# Reshaping a nanobody against a RelE/ParE family toxin

The target was a Bacteroidota RelE/ParE family toxin from a type II toxin-antitoxin system: MAKEIIWSKRALKDRFQILEYWINRNQSSSFSKKLDLIFLQKIKLLSLYPHIGKKTNFDSIRIKVVNNYLIFYEISETHIYILSIKDGRQNPMEFKNI

The starting binder was a nanobody: EVQLVESGGGLVQAGGSLRLSCAASGSILADYPNRWYRQAPGKQRELVASISYAGTTKYVDSVKGRFTISRDNAENTLYLQMNSLKPEDTAVYYCWDLQGFIRSPDYWGQGTQVTVSS

The two are predicted to dock like this:
Amino acid sequence: MAKEIIWSKRALKDRFQILEYWINRNQSSSFSKKLDLIFLQKIKLLSLYPHIGKKTNFDSIRIKVVNNYLIFYEISETHIYILSIKDGRQNPMEFKNI
Amino acid sequence: EVQLVESGGGLVQAGGSLRLSCAASGSILADYPNRWYRQAPGKQRELVASISYAGTTKYVDSVKGRFTISRDNAENTLYLQMNSLKPEDTAVYYCWDLQGFIRSPDYWGQGTQVTVSS
């Protein structure tokens, strides 16, 4: 049964800060538009396949890697909560091996 | 920088009550899942209670009906109300916050000692 995707306020903030960073860096929205479509596509898959993200030592908390970003999410009986999006280059080895 | 400071532990007789507190800085507890863990001497750290992002609480079977996890968002503080304490509840208790894990996956506070005498 498909789970409903809920974005936390923090995760929405992270998402838009990431998109704004690339707009400012590139002086163009082109990459940010492509990146956001990839975020939404990959996150939508979690509705049907909640466990495709990497496990953590903390039950029900998983990490979906999208490009170089780490999407932290929590799995409940009926929902997937998107909690945070972080740049994986800052701590890539610690999270890639979880 | 996320900092979690546990307090409220102590020595109590079996059947007694304690309320543990976890003061958080560098993280807004309400934005993330939060948990209490405990570690008895010679044992691995184990989950005791959790609050999901949505506010759903869960408990390990050995504490259900006796322990209550709660959060004061205005004070940014996580609580564990422990009633009907048993000697097997003796442990160091640690709070956990997802932002703390994201910032430093191996971070744990010093914890607060709970000792239940028979």
């Amino acid at each position: 049964m498909a789970k409903e995707i809920i974005w936390s306020k923090r995760a929405l903030k992270d998402r838009f800060q990431i998109l704004e960073y690339w707009i400012n860096r590139n002086q163009s929205s082109s990459f940010s538009k492509k990146l956001d479509l990839i975020f939404l596509q990959k996150i939508k898959l979690l509705s049907l396949y909640p466990h495709i993200g990497k496990k953590t030592n903390f039950d029900s908390i998983r990490i979906k890697v999208v490009n170089n970003y780490l999407i932290f999410y929590e799995i409940s009986e009926t929902h997937i909560y998107i909690l945070s999006i972080k740049d994986g280059r800052q701590n890539p080895m610690e999270f890639k091996n979880i | 920088e996320v900092q979690l400071v546990e307090s409220g532990g102590g020595l109590v007789q079996a059947g007694g009550s304690l309320r543990l507190s976890c003061a958080a800085s560098g993280s807004i507890l309400a934005d993330y899942p939060n948990r209490w863990y405990r570690q008895a001497p010679g044992k691995q750290r184990e989950l005791v209670a959790s609050i999901s992002y949505a506010g759903t609480t869960k408990y390990v079977d050995s504490v259900k009906g006796r322990f209550t996890i709660s959060r004061d968002n205005a004070e940014n503080t996580l609580y564990l109300q422990m009633n009907s304490l048993k000697p097997e509840d003796t442990a160091v208790y640690y709070c956990w916050d997802l932002q703390g894990f994201i910032r430093s996956p191996d971070y744990w506070g010093q914890g607060t000692q709970v000792t239940v005498s028979s």

Numbering is sequential along each chain rather than following an antibody scheme. The starting site spanned the target's strand residues F72, E74, Y81 and L83, a loop bearing F58 and D59, and the helical R10. All structures were modeled, and every binding effect was computed rather than measured.

## Round 1

Y32S, F101W and D106N together likely favored complex formation, by prediction, and were kept. In CDR3, W101 retained the phenylalanine's packing against target T56, F58 and I98 and added F72 and F95, suggesting room for a larger ring. S32 gave up target R10, which binder Q99 now engaged, while position 106 stayed out of contact.

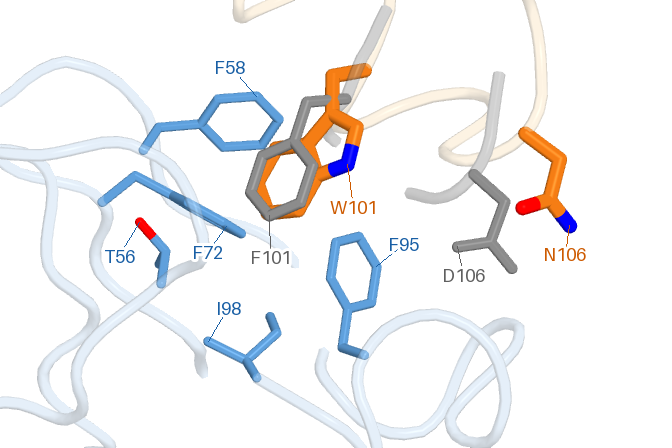
F101W and D106N with target T56, F58, F72, F95 and I98; old side chains are gray, new ones orange and target residues blue. These views use one predicted model apiece and draw its polar contacts as dashes; the text follows the consensus of the predictions, so the two can differ.

## Round 2

The variant with Y53F and R103N showed a predicted gain in affinity and became the current lead. In CDR2, F53 preserved the tyrosine's packing on target S8, Y81 and L83, so the hydroxyl seemed dispensable. Position 103 still only grazed target K86. Removing a positive charge near that lysine may have helped, but the contacts did not explain the gain.

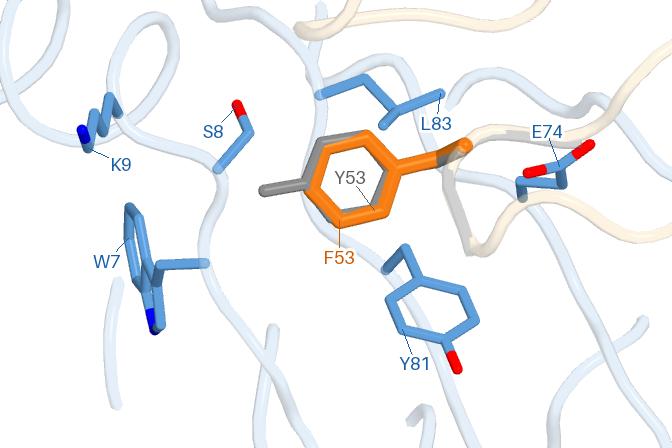
Y53F among target W7, S8, K9, E74, Y81 and L83.

## Round 3

Modeling D31N, P33S and F53L suggested much poorer binding. No reliable complex emerged. In the current lead, D31 rested against target R10, P33 against I61 and L83, and F53 against S8, Y81 and L83. Giving up a charge and two rings at once may have cost too much.

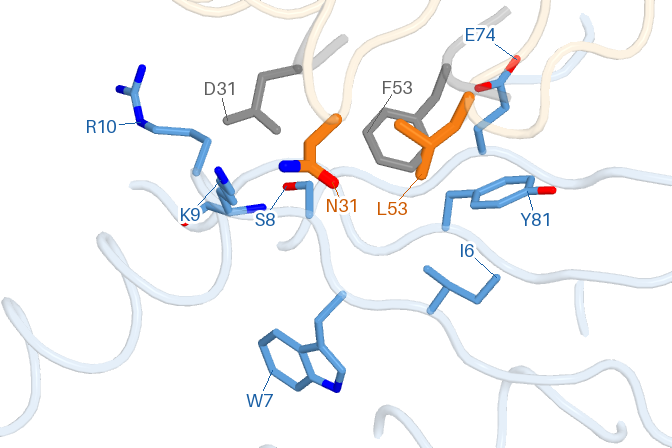
F53L and D31N near target S8, R10, E74 and Y81.

## Round 4

The W96F and I102T variant was predicted to bind far less tightly than the current lead. F96 still met target F58. T102 kept target F72 and K86 and hydrogen-bonded to S84, but lost F95. The new bond perhaps could not repay the hydrophobic surface removed from CDR3.

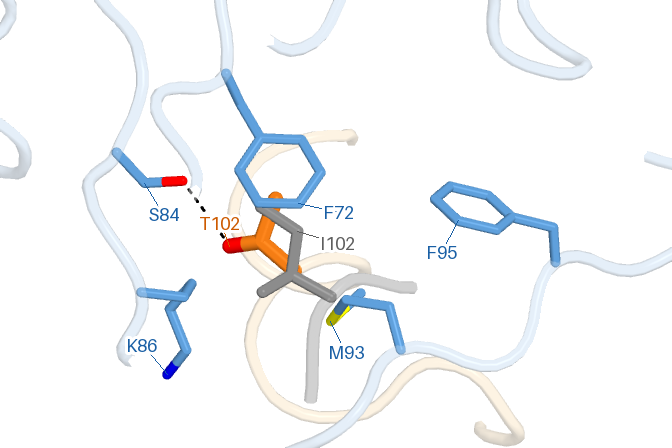
I102T beside target F72, S84, K86 and F95.

## Round 5

The binder with D31F, L98W and Q99H was expected to bind much less avidly, and it found no dependable pose. L98 had nestled against target I61 and L83, where tryptophan may have been too bulky. Q99 had hydrogen-bonded to target R10 and the L83 backbone, an arrangement histidine might not reproduce.

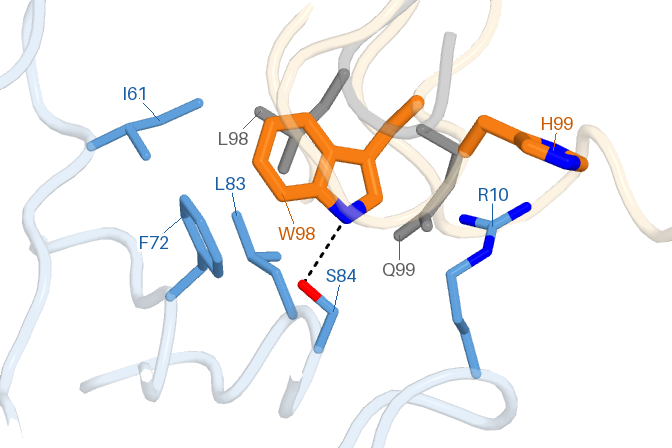
L98W and Q99H near target R10, I61 and L83.

## Round 6

With A30S, P33T, G100A and P105D, the computed strength of binding grew, giving a new lead with a shifted pose. In CDR1, T33 traded proline's packing on target I61 and L83 for a hydrogen bond to E74, and binder R35 formed a salt bridge with the same glutamate. Satisfying that carboxylate plausibly helped, though no change was tested alone. D105 let go of target E94, F95 and I98, while positions 30 and 100 made no lasting contact.

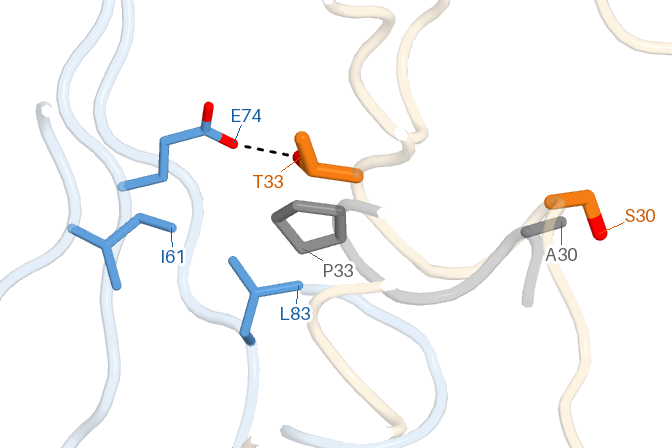
P33T and A30S with target I61, E74 and L83.

## Round 7

F53Y, W101R and N103S likely disfavored complex formation in the model. R101 lost the tryptophan's packing on target T56 and F72, and S103 dropped the asparagine's hydrogen bonds to target R10 and K86. Y53 lost target W7. New bonds from R101 and Y53 to the target backbone apparently did not compensate.

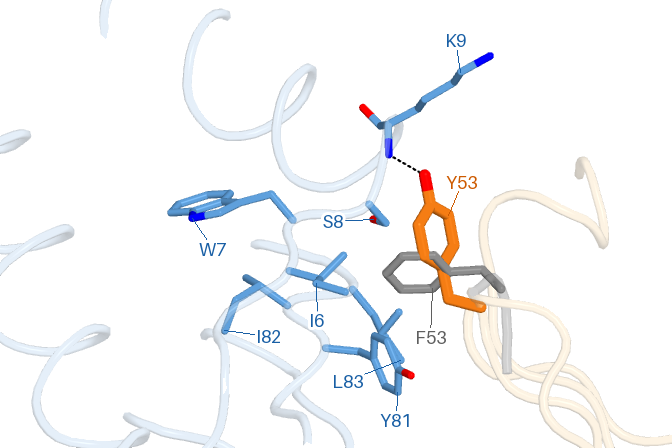
F53Y beside target I6, W7, K9, Y81 and L83.

## Round 8

The variant carrying T33I, R35E, F53Y and L98I showed a predicted loss in affinity. I33 and E35 could offer neither the hydrogen bond nor the salt bridge to target E74, a plausible cause. Binder I98 also lost target L83, and Y53 lost I6 and W7.

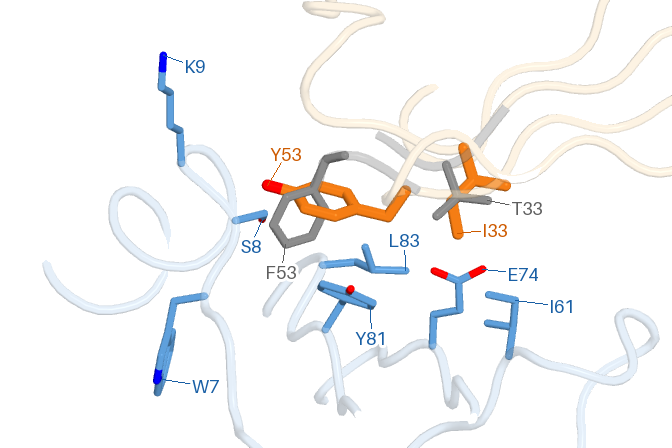
F53Y and T33I near target W7, E74, Y81 and L83.

## Round 9

Calculations on T33W, S52A and I102V pointed to much poorer binding, with no credible pose. Tryptophan may have crowded the place where T33 bonded to target E74. The other changes trimmed side chains that had touched target Y81 (from position 52) and F72, S84 and K86 (from 102).

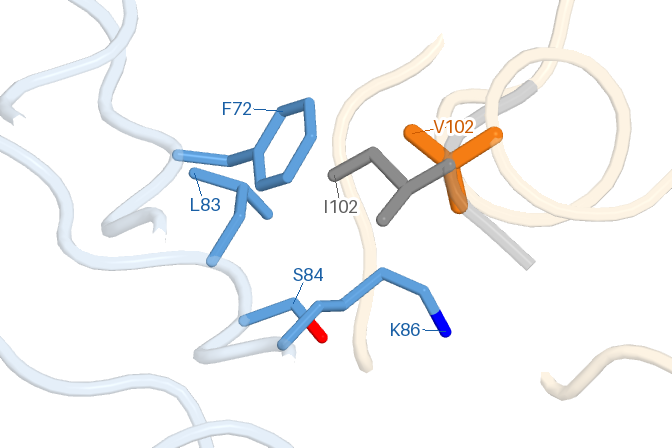
I102V laid onto the earlier design's pose, with target F72, S84 and K86.

## Round 10

The D31N, S52R, F53L and Y107H variant was predicted to bind far less tightly than the current lead. N31 lost the aspartate's hydrogen bonds to the backbone of target K9 and R10, and L53 lost I6, W7 and L83. These losses seemingly outweighed a new salt bridge from R52 to target E74. Position 107 remained peripheral.

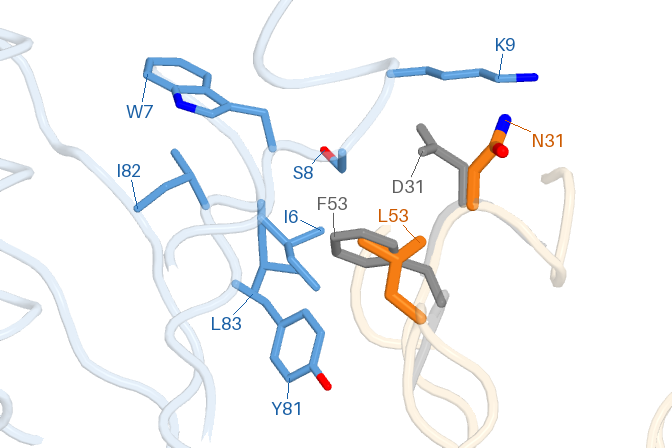
F53L and D31N near target I6, W7, S8, K9 and Y81.

## Round 11

The binder with S50H, K58T, N103F and Y107K was expected to bind much less avidly. T58 surrendered the lysine's salt bridge to target D59, and F103 replaced hydrogen bonds to target R10 and K86 with packing. H50 bonded to target E74, but binder R35 lost its salt bridge there. Overall, the target's charged groups appeared less well partnered.

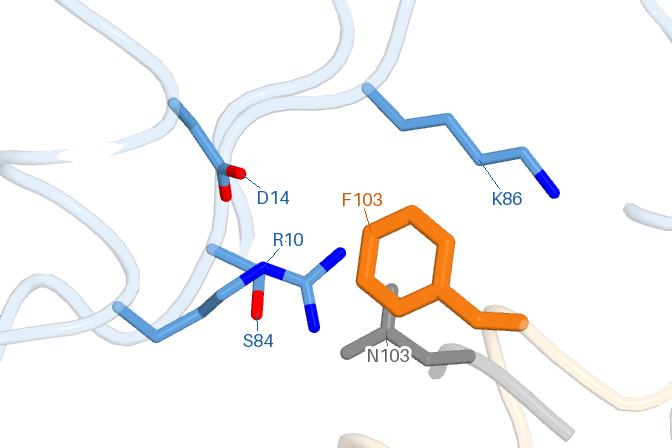
N103F among target R10, D14, S84 and K86.

## Round 12

For W96M and I102M, predicted binding strength shrank sharply. M96 kept target F58 but lost I61, and M102 kept F72 and S84 but lost K86. Both methionines were hydrophobic, so together with round 4 this suggested that shape mattered at one or both positions.

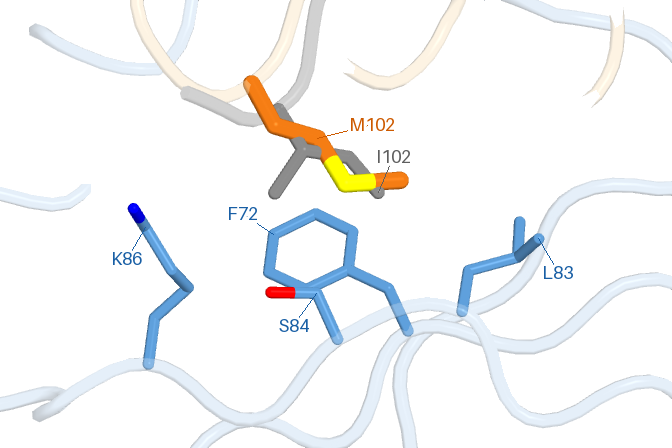
I102M with target F72, L83, S84 and K86.

## Round 13

D31P, S50T and A54G were predicted to disfavor complex formation strongly. Proline, lacking a hydrogen-bonding side chain, lost all of D31's contacts with target S8, K9 and R10. G54 only skimmed target Y81, where alanine had packed, and T50 made no stable contact. Binder R35 also lost its bonds to target D59 and E74.

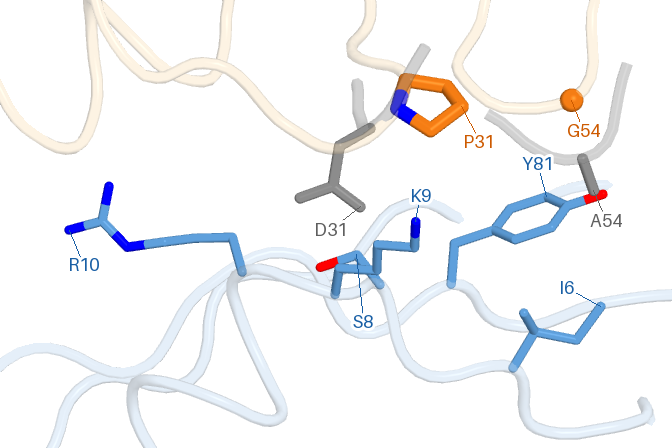
D31P and A54G near target S8, K9, R10 and Y81.

## Round 14

The variant with S52T, I102M and N103D showed a large computed loss in affinity. D103 turned hydrogen bonds with target R10 and K86 into salt bridges, M102 added backbone hydrogen bonds, and T52 kept target Y81. However, binder Q99 lost target L83 and W101 lost target I98. These contacts did not readily explain so large a drop.

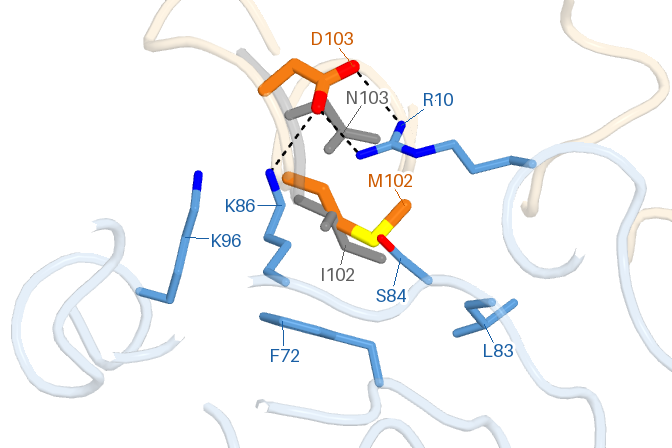
I102M and N103D with target R10, F72, S84 and K86.

## Round 15

Modeling Q99R, N103K and D105P suggested poorer binding. R99 gained hydrogen bonds to target S8 and S84 but put a positive charge beside R10, and K103 abandoned target R10 and K86. This basic patch probably suited added cations poorly, although P105 regained target E94 and F95.

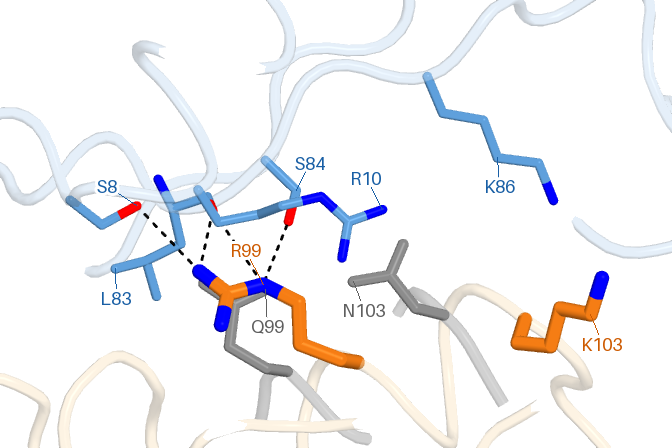
Q99R and N103K near target S8, R10, S84 and K86.

## Round 16

The R35V, T56Q, L98I and Y107N variant was predicted to bind far less tightly than the current lead. V35 lost the arginine's bonds to target D59 and E74, Q56 lost the threonine's bond to target Y81, and binder I98 exchanged target L83 for F58. The pose shifted, perhaps for lack of these anchors, and binder W96 and W108 left target F58.

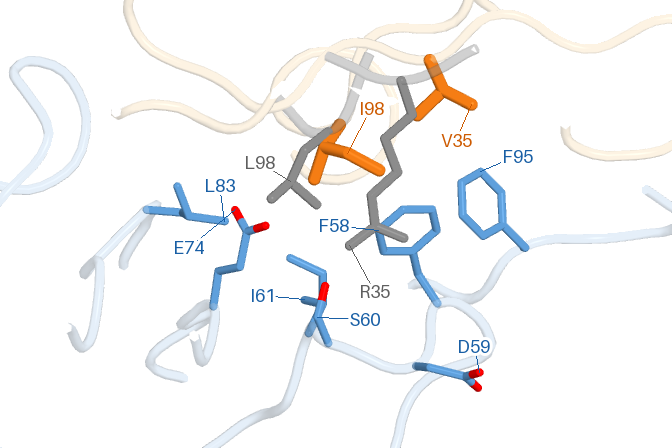
L98I and R35V with target F58, D59, I61, E74 and L83.

## Round 17

The binder with T33K, F53Y, Q99D and I102D was expected to bind much less avidly and yielded no trustworthy pose. Charges replaced residues that had fitted against target E74 (position 33), R10 and L83 (99), and F72 (102). Even with opposite charges nearby, burying them may have been costly.

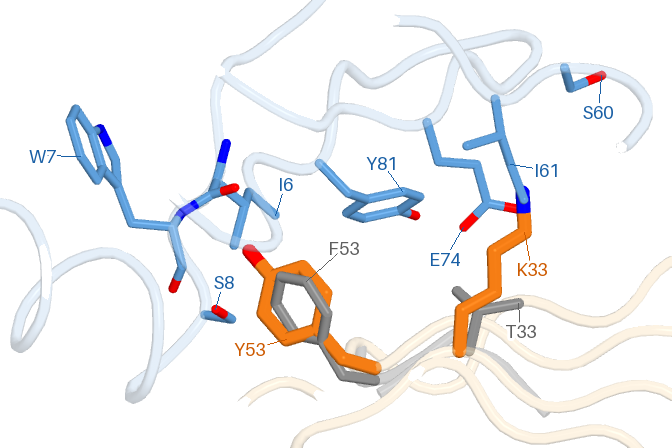
F53Y and T33K laid onto the earlier design's pose, with target W7, E74 and Y81.

## Round 18

With F53N, K58L, Q99L and W101Y, predicted binding strength fell steeply, and no convincing complex formed. The changes removed the ring against target Y81, the charge paired with target D59 and the amide near target L83, and shrank the ring against target F58. Their separate costs could not be distinguished.

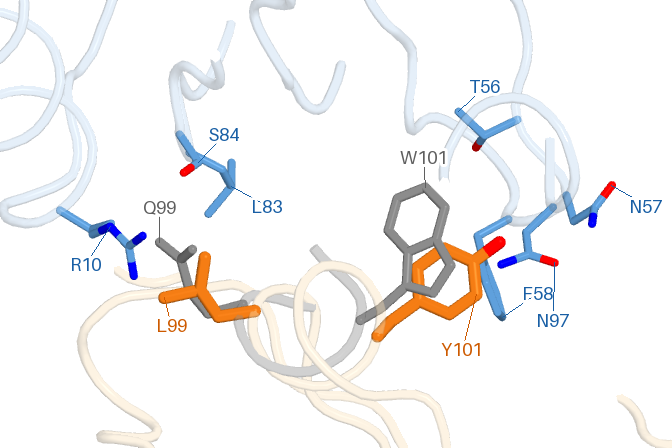
W101Y and Q99L laid onto the earlier design's pose, with target R10, T56, F58 and L83.

## The resulting design

The best design came from round 6 and included the changes of rounds 1 and 2. It had a confidently modeled interface and was predicted to bind far better than the start: EVQLVESGGGLVQAGGSLRLSCAASGSILSDSTNRWYRQAPGKQRELVASISFAGTTKYVDSVKGRFTISRDNAENTLYLQMNSLKPEDTAVYYCWDLQAWINSDNYWGQGTQVTVSS

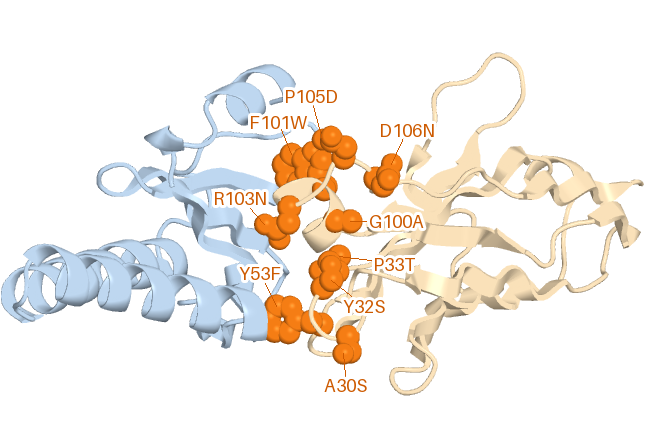
The final complex, with the target pale blue, the binder pale orange and side chains differing from the start as orange spheres.

## What this target wanted

The predictions favored a hydrophobic core, with binder W96, L98, W101 and I102 covering target F58, I61, F72 and L83, and binder F53 lying against I6, W7 and Y81. Around it they favored well-placed polar groups. Binder T33 and R35 met target E74, binder K58 paired with D59, and binder T56 bonded to Y81. Binder D31 held the K9 and R10 backbone, while the neutral amides Q99 and N103 met R10, with N103 also reaching K86.

The predictions argued against shrinking the aromatics, reshaping L98 or I102, removing R35, or placing positive charge near target R10 and K86. New hydrogen bonds or salt bridges did not guarantee a predicted gain. Because every round combined changes, these preferences for individual positions remained inferences.